The target was the transcriptional regulator MraZ from a Saprospiraceae bacterium.

Target sequence: MQLLYGEYECSVDDKGRLKLPSALLRNVGGNPPYKFFVNRGFEKCLMLYPEKVWEKIVDKVNGLNSFVTEERNFIRYFFRGLRDVATDSAERILLPKPLLEFAGIQKEVVLFGYMDRVEIWDKAAYYEWADEVPAHFAAMSDRLLGNKTISGNSAEM

Starting minibinder sequence: SSFIESMTEEDIREMYRTLKRAVENVNESNREVIWYLVRELMAIFPRFLKRLEENGEGEELERIRELFEEFKEVAQKFLEIIQ

The two are predicted to dock like this:
Amino acid sequence: MQLLYGEYECSVDDKGRLKLPSALLRNVGGNPPYKFFVNRGFEKCLMLYPEKVWEKIVDKVNGLNSFVTEERNFIRYFFRGLRDVATDSAERILLPKPLLEFAGIQKEVVLFGYMDRVEIWDKAAYYEWADEVPAHFAAMSDRLLGNKTISGNSAEM
Amino acid sequence: SSFIESMTEEDIREMYRTLKRAVENVNESNREVIWYLVRELMAIFPRFLKRLEENGEGEELERIRELFEEFKEVAQKFLEIIQ
């Protein structure tokens, strides 16, 4: 699988179907139907994991110690609301209504690919978030200089 | 978008240098921060490039497109390290 990247303006139809950009599918690789897992993102967005990426994440999660409170809470959040989806012949996936409601998605979305996964955002919410990103970058890079370890969460996984 | 509209070429180059240096020094304690930095630059570059394209800044646009290609190589390397 090749690096995922880019912003793609798309729309969700009345049934909750979203056509995936062919450029993203080429980088995901493999053959149709393309299989994914979709869940809540860590912002008000959805996270879309290619099947092979999801399998690696599950392997890491199975290695977590459920008796450590932070790891147990992460496991509960990570699996809650998760759904498997696959593309149809028109390269569309069906997004579950509870997830669309969580993310505030009505019709217009941005697909934001990065590294090995895709975030699905309401279009307006995406650009509001993206406008603040340079300030967040500065704050996060200061943590590197401050020698401070940020507690893990699911974003890396 | 006030932050993107006010960003300069030097701003995004400094962000890239910060990230590249961090990836070169990746370890267990900083991997999560680096992950977020990669994600954020993945959002910044397309927005910055779009601004340059819309403003007709052709020379800067080509330089930033080259920088984006360099960034993608660093991001790919990071992804391979943490797999």
């Amino acid at each position: 699988m090749q690096l995922l990247y880019g912003e793609y303006e798309c729309s969700v139809d009345d049934k909750g179907r979203l056509k995936l950009p062919s450029a993203l599918l080429r980088n995901v690789g493999g053959n149709p139907p393309y299989k994914f897992f979709v869940n809540r993102g860590f912002e008000k967005c959805l996270m879309l994991y290619p099947e092979k990426v999801w399998e690696k994440i599950v392997d890491k999660v199975n290695g977590l110690n459920s008796f450590v409170t932070e790891e147990r809470n992460f496991i509960r959040y990570f699996f809650r609301g998760l759904r498997d989806v696959a593309t149809d012949s028109a390269e569309r996936i069906l997004l579950p209504k509870p997830l669309l409601e969580f993310a505030g998605i009505q019709k217009e979305v941005v697909l934001f690919g990065y590294m090995d996964r895709v975030e699905i955002w309401d279009k307006a919410a995406y650009y509001e978030w993206a406008d603040e990103v340079p300030a967040h970058f500065a704050a996060m890079s200061d943590r590197l200089l401050g020698n401070k370890t940020i507690s893990g969460n699911s974003a890396e996984m | 978008s006030s932050f993107i509209e006010s960003m300069t070429e030097e701003d995004i180059r400094e962000m890239y240098r910060t990230l590249k240096r961090a990836v070169e020094n990746v370890n267990e304690s900083n991997r999560e921060v680096i992950w977020y930095l990669v994600r954020e630059l993945m959002a910044i570059f397309p927005r910055f490039l779009k601004r340059l394209e819309e403003n007709g800044e052709g020379e800067e646009l080509e330089r930033i497109r080259e920088l984006f290609e360099e960034f993608k190589e660093v991001a790919q390397k990071f992804l391979e390290i943490i797999q």

Binding was never measured; every structure and outcome described here is a computational prediction.

## Variant 1

R31Y+E32D+A75V replaced binder Arg31, salt-bridged to target Glu156; Glu32, which contacted target Gly152 and the Asn153 backbone; and Ala75, which rested on target Leu3. The modelled interface deteriorated, and the starting design remained the template. Val75 also reached target Met115, but the binder shifted and positions 31 and 32 lost their hold on the target's tail. Those lost polar contacts may have outweighed the extra packing.

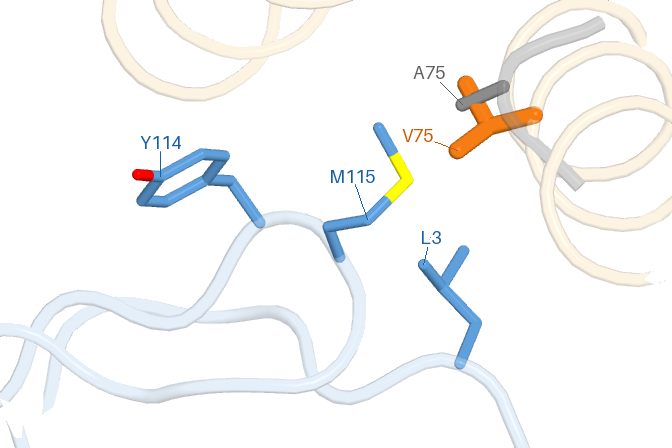
A75V beside target Leu3, Tyr114 and Met115, with the old side chain gray, the new one orange and target residues blue. Here and below, any dashes link polar atoms that lie close in one sampled model; only those that persist from model to model count as bonds in the text.

## Variant 2

Y36F+R39S altered the binder's third helix. Tyr36 had touched target Met140 and Ala155 and hydrogen-bonded to Asn153, while Arg39 had paired with target Glu43 and Glu119 amid Phe112, Tyr114 and Trp129. The modelled interface deteriorated sharply, and the binder could no longer be placed reliably. Serine can neither span two carboxylates nor cover aromatic rings, making R39S the likelier cause.

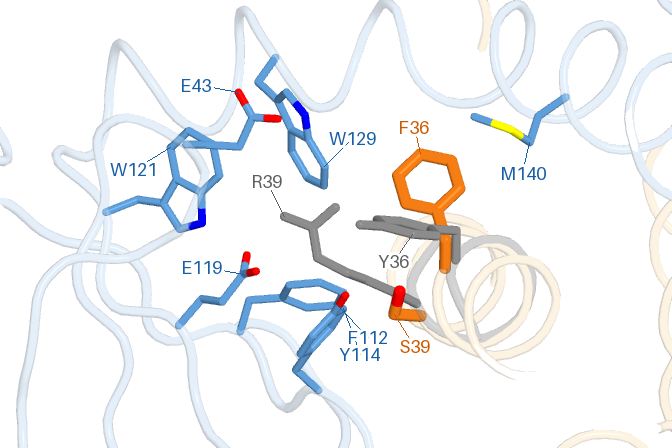
R39S and Y36F near target Glu43, Glu119, Trp129 and Met140.

## Variant 3

In N30I+M42Y+Q83F, binder Met42 had nestled among target Leu3, Tyr5, Phe112 and Tyr114, whereas Asn30 and Gln83 had only grazed target Leu144 and Lys56, respectively. The result was a poorer modelled interface. Ile30 settled on target Leu144, Phe83 made glancing contacts, and Tyr42 exchanged target Leu3 for Met115. A rigid phenol may have suited this aromatic pocket less than flexible methionine.

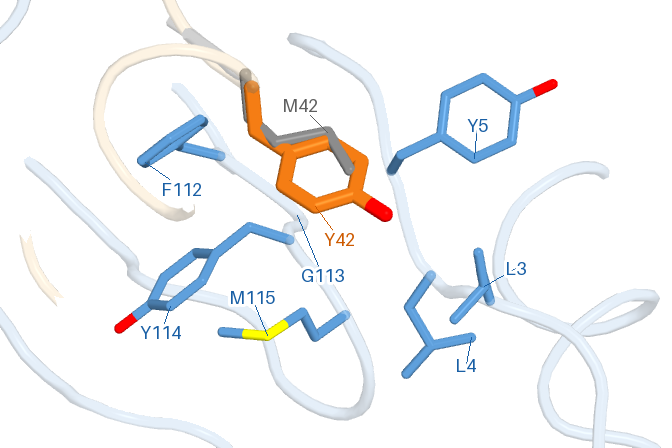
M42Y among target Leu3, Tyr5, Phe112, Tyr114 and Met115.

## Variant 4

I4M+Q76K+Q83N changed binder Ile4, which skimmed target Ala130, Asp131 and Pro134; Gln76, hydrogen-bonded to the target's Leu3 backbone; and Gln83, near target Lys56. The modelled interface improved, and this variant became the template. Met4 lay against target Pro134, while Lys76 gave up the hydrogen bond and Asn83 stayed marginal. Methionine's longer reach was a plausible reason, though it was not tested alone.

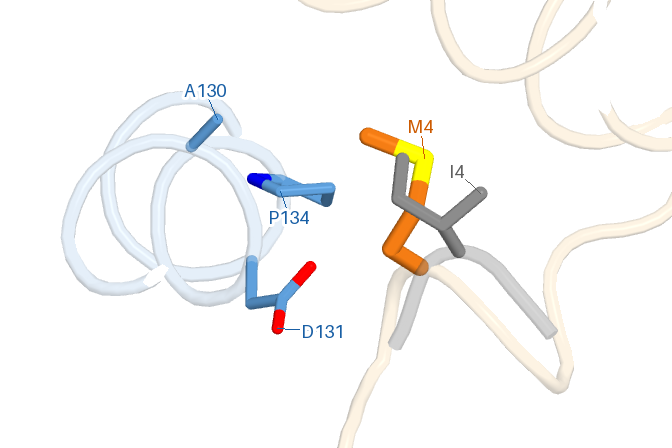
I4M beside target Ala130, Asp131 and Pro134.

## Variant 5

W35Y+M42Y put tyrosines in place of binder Trp35, which covered target Tyr114, Met115 and Arg117, and Met42, which met target Leu3, Phe112 and Tyr114. A large deterioration of the modelled interface followed. Tyr35 hydrogen-bonded to target Tyr114 but lost Arg117, and binder Arg47 switched from target Asp131 to Glu7. This second setback involving M42Y suggested that a ring fitted poorly at position 42.

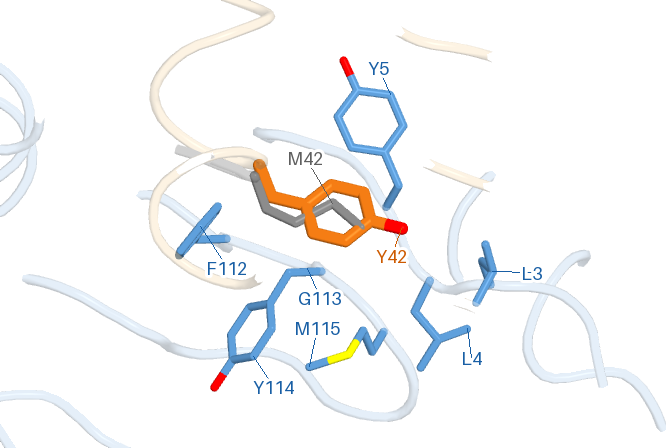
M42Y with target Leu3, Tyr5, Phe112 and Tyr114.

## Variant 6

Before E32I+E40R+L79H, binder Glu32 had no stable partner, Glu40 touched target Val133, His136 and Phe137 and hydrogen-bonded to the Phe137 backbone, and Leu79 lay on target Met115 and Asp116. The modelled interface deteriorated severely. Ile32 stayed free and His79 kept the same neighbours, but Arg40 turned toward target Trp129. Arginine cannot replace a carboxylate as a hydrogen-bond acceptor, which probably contributed.

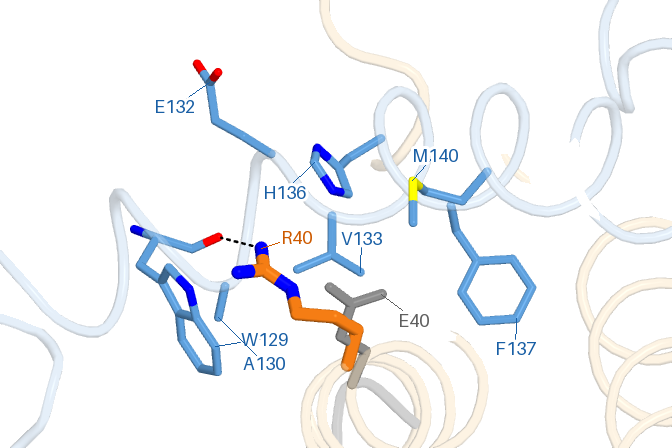
E40R near target Trp129, Val133, His136 and Phe137.

## Variant 7

V38I+I44F enlarged binder Val38, on target Met115, and binder Ile44, on target Val133 and Pro134. Together they made the modelled interface much worse. Both kept their partners, yet binder Met4 and Met15 lost target Pro134, and binder Glu40 lost its backbone hydrogen bond. The added bulk may have pushed neighbouring contacts apart.

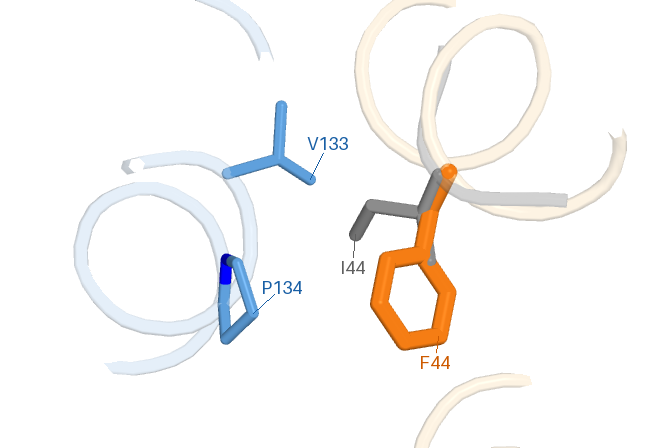
I44F beside target Val133 and Pro134.

## Variant 8

K50M+L79S replaced binder Lys50, which brushed target Glu9, and Leu79, which covered target Met115 and Asp116. The modelled interface deteriorated. Met50 found no lasting partner, Ser79 retained only target Met115, and binder Phe68 left target Tyr5. Either reduced hydrophobic cover or the loss of a positive charge near an acid could have been responsible.

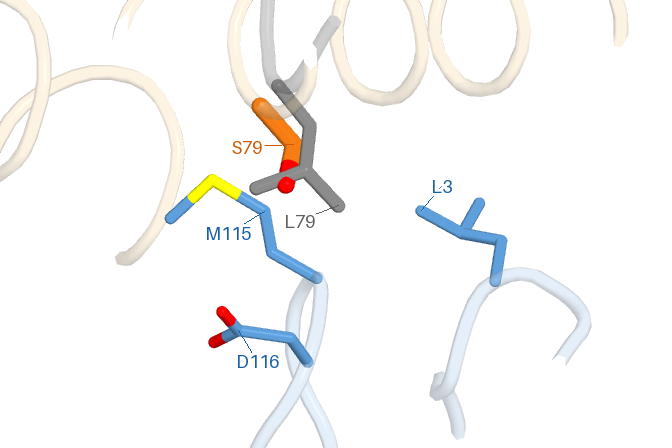
L79S near target Leu3, Met115 and Asp116.

## Variant 9

Y36K+R47Y changed binder Tyr36, resting on target Met140, and Arg47, which touched target Tyr127 and Ala130 and paired with Asp131. The modelled interface held steady, and the template was kept. Lys36 still lay on target Met140, presumably through its methylene groups, while Tyr47 disengaged. Neither the ring at 36 nor the salt bridge at 47 appeared essential.

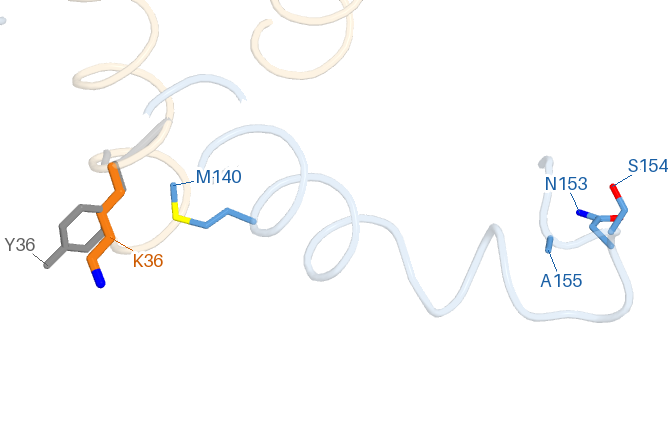
Y36K near target Met140, Asn153 and Ala155.

## Variant 10

W35Y+Y36E+A43L involved binder Trp35, on target Tyr114, Met115 and Arg117; Tyr36, on target Met140; and Ala43, against target Phe112 and Trp129. On balance, the modelled interface was little changed. Leu43 additionally reached target Tyr126, Ala130 and Val133, but Tyr35 lost target Arg117 and Glu36 approached the like charge of target Glu43. Gains and losses may have cancelled.

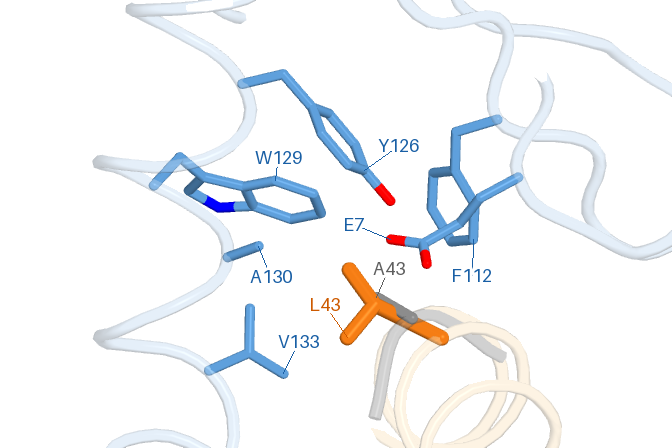
A43L among target Phe112, Tyr126, Trp129, Ala130 and Val133.

## Variant 11

R39A+R47Y+K72H removed binder Arg39, paired with target Glu43 and Glu119; Arg47, paired with target Asp131; and Lys72, lying across target Leu3 and Tyr5. The deterioration of the modelled interface was drastic, leaving no dependable binding arrangement. Because R47Y had been tolerated earlier and R39S had accompanied a similar collapse, losing Arg39 was the most probable cause.

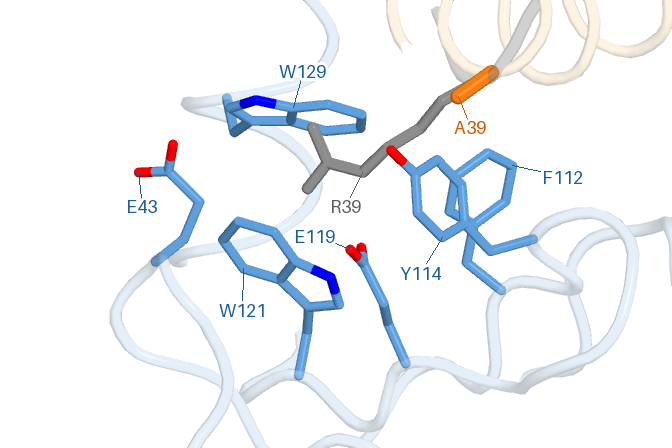
R39A among target Glu43, Phe112, Tyr114, Glu119 and Trp129.

## Variant 12

M7L+S29T+L41I exchanged binder Met7, on target Pro134, the unengaged Ser29, and Leu41, on target Phe137. The modelled interface deteriorated. Leu7 and Ile41 kept the same partners and Thr29 gained none, so the contacts did not explain the decline.

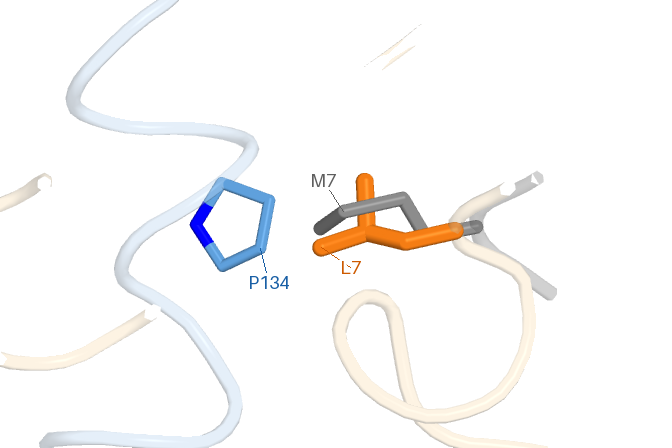
M7L beside target Pro134.

## Variant 13

M7W+N30D+V33F altered binder Met7, against target Pro134, and binder Asn30 and Val33, both against target Leu144. Here the modelled interface deteriorated markedly. Trp7 stayed on the proline, Phe33 spread over target Met140, Arg143 and Leu144, and Asp30 merely brushed target Asn147. Crowding by the larger rings, or a new charge beside a hydrophobic patch, might have been the cost.

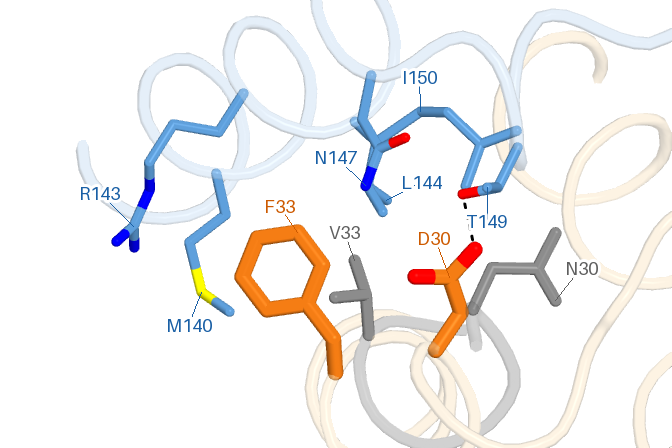
V33F and N30D near target Met140, Arg143, Leu144 and Asn147.

## Variant 14

M15F+F78E replaced binder Met15, which contacted target Pro134 and Phe137, and Phe78, which covered target Met115. The modelled interface fared far worse than the template's. Phe15 kept its partners and added target Ile150, whereas Glu78 scarcely reached target Met115. A carboxylate was probably poor cover for methionine, although the ring at 15 could also have contributed.

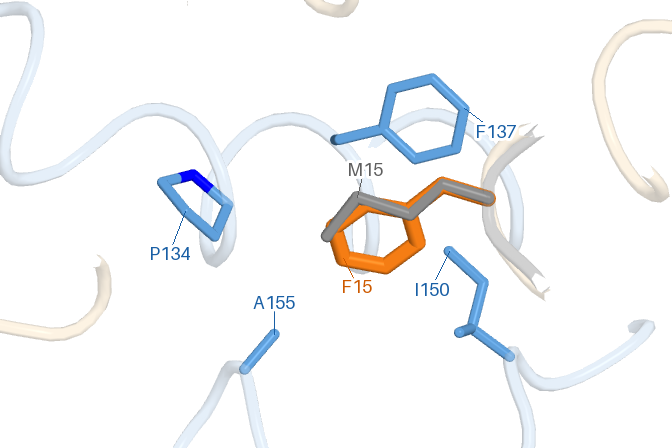
M15F near target Pro134, Phe137 and Ile150.

## Variant 15

F3E+F78W changed binder Phe3, on target Pro134, and Phe78, on target Met115. The modelled interface neither improved nor deteriorated appreciably. Glu3 hydrogen-bonded to the target's Ala135 backbone, and Trp78 preserved the methionine contact. Set beside F78E, this suggested that position 78 needed a nonpolar surface but could accept different rings.

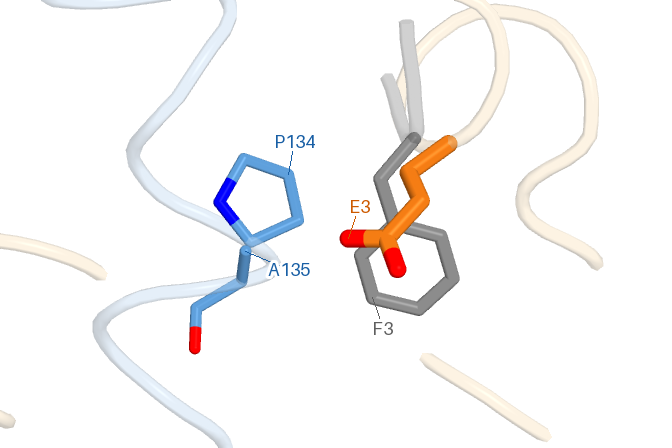
F3E beside target Pro134 and Ala135.

## Variant 16

In I34V+P46N, binder Ile34 had lacked a stable partner and Pro46 had touched target Glu7. The modelled interface improved, making this variant the template. Val34 grazed target Leu144, and Asn46 met target Gly6 and Glu7. Nearby, binder Ile44 gained target Phe137, and binder Arg47 moved its salt bridge from target Asp131 to Glu7. Removing a proline may have let the third helix settle better, although the two mutations were not separated.

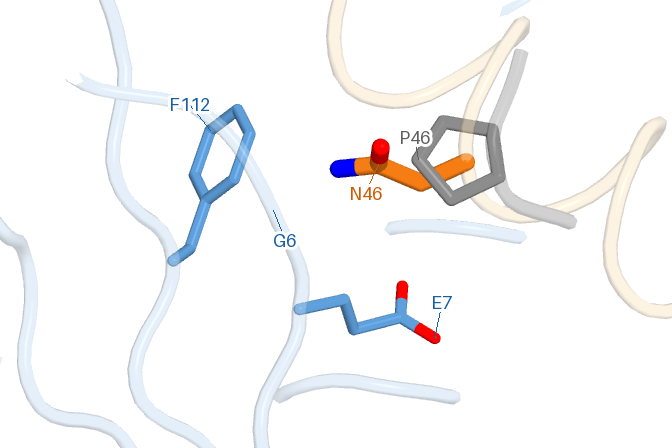
P46N near target Gly6, Glu7 and Phe112.

## Variant 17

M15R+L19A+V33L replaced binder Met15, on target Pro134 and Phe137; Leu19, at the edge of target Phe137; and Val33, on target Leu144. No clear change in the modelled interface resulted. Arg15 kept target Phe137 and hydrogen-bonded to the Pro134 backbone, Ala19 remained peripheral, and Leu33 added target Met140. Arginine's long aliphatic stem apparently stood in for methionine.

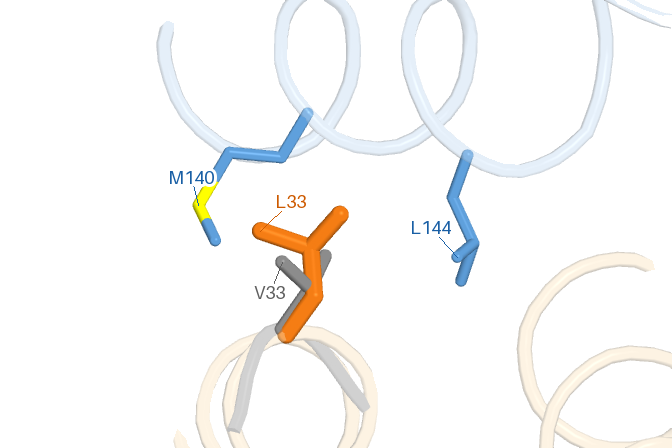
V33L beside target Met140 and Leu144.

## Variant 18

V33L+F68H changed binder Val33, against target Leu144, and Phe68, against target Tyr5. The modelled interface stayed level with the template's. Leu33 extended to target Met140 and Arg143, while His68 lost its partner. Either both changes mattered little, or one offset the other.

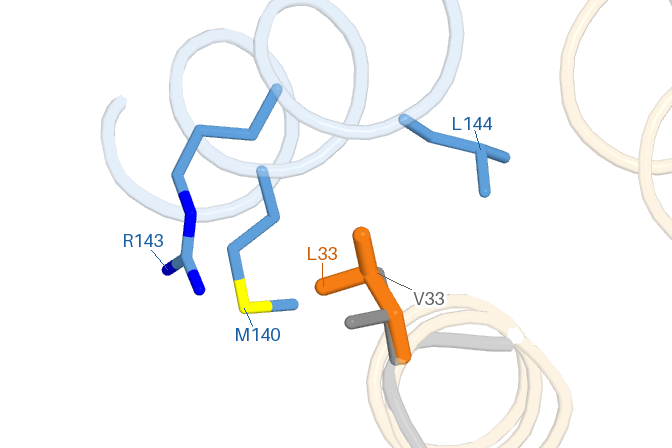
V33L with target Met140, Arg143 and Leu144.

## Variant 19

K72L+V74L substituted leucine for binder Lys72, lying on target Leu3 and Tyr5, and for binder Val74, which had no regular target contact. The modelled interface was essentially unchanged. Leu72 kept the same partners and Leu74 gained none, suggesting that the lysine had served mainly through its hydrocarbon chain.

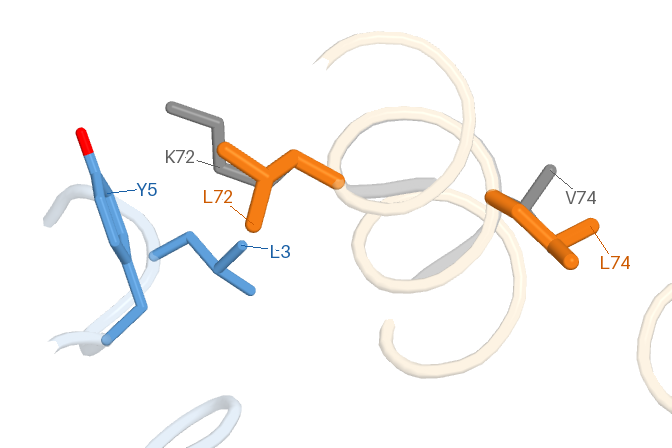
K72L and V74L with target Leu3 and Tyr5.

## The design and its lessons

The best design was variant 16, which carried I4M+I34V+P46N+Q76K+Q83N and had a confidently predicted interface that improved on the starting one.

Final sequence: SSFMESMTEEDIREMYRTLKRAVENVNESNREVVWYLVRELMAIFNRFLKRLEENGEGEELERIRELFEEFKEVAKKFLEIIN

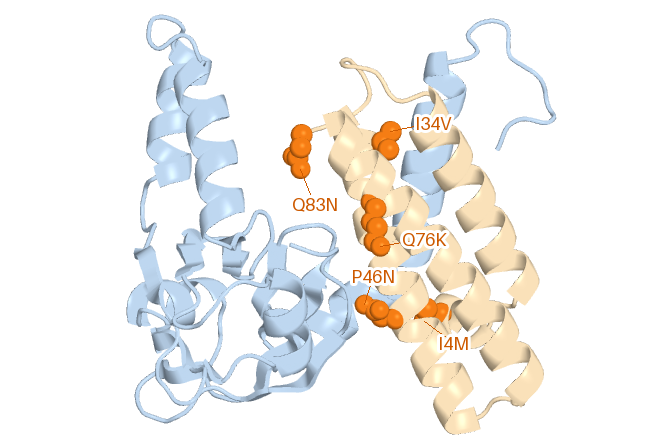
The final complex, with the target pale blue, the binder pale orange and side chains differing from the start as orange spheres.

The predictions favored an interface built around the binder's third helix. The best-supported requirement was Arg39, pairing with target Glu43 and Glu119 amid aromatic side chains. Around it, the favored binder residues were flexible Met42 against target Tyr5, Phe112 and Tyr114, Glu40 as a hydrogen-bond acceptor for the target's Phe137 backbone, and moderately sized aliphatic residues at 38 and 44. Nonpolar cover was also favored, from binder Trp35, Phe78 and Leu79 over target Met115, and from binder Met4 and Met7 over target Pro134. Asparagine in place of the helical Pro46 accompanied an improvement.

Binder positions 3, 36, 47, 68 and 72 each tolerated a change of chemistry. The predictions disfavored variants that shortened Arg39, reversed the charge at 40, put rings at 42 or 44, or made 78 or 79 polar. Since every variant combined mutations, these preferences remained inferences about predicted binding.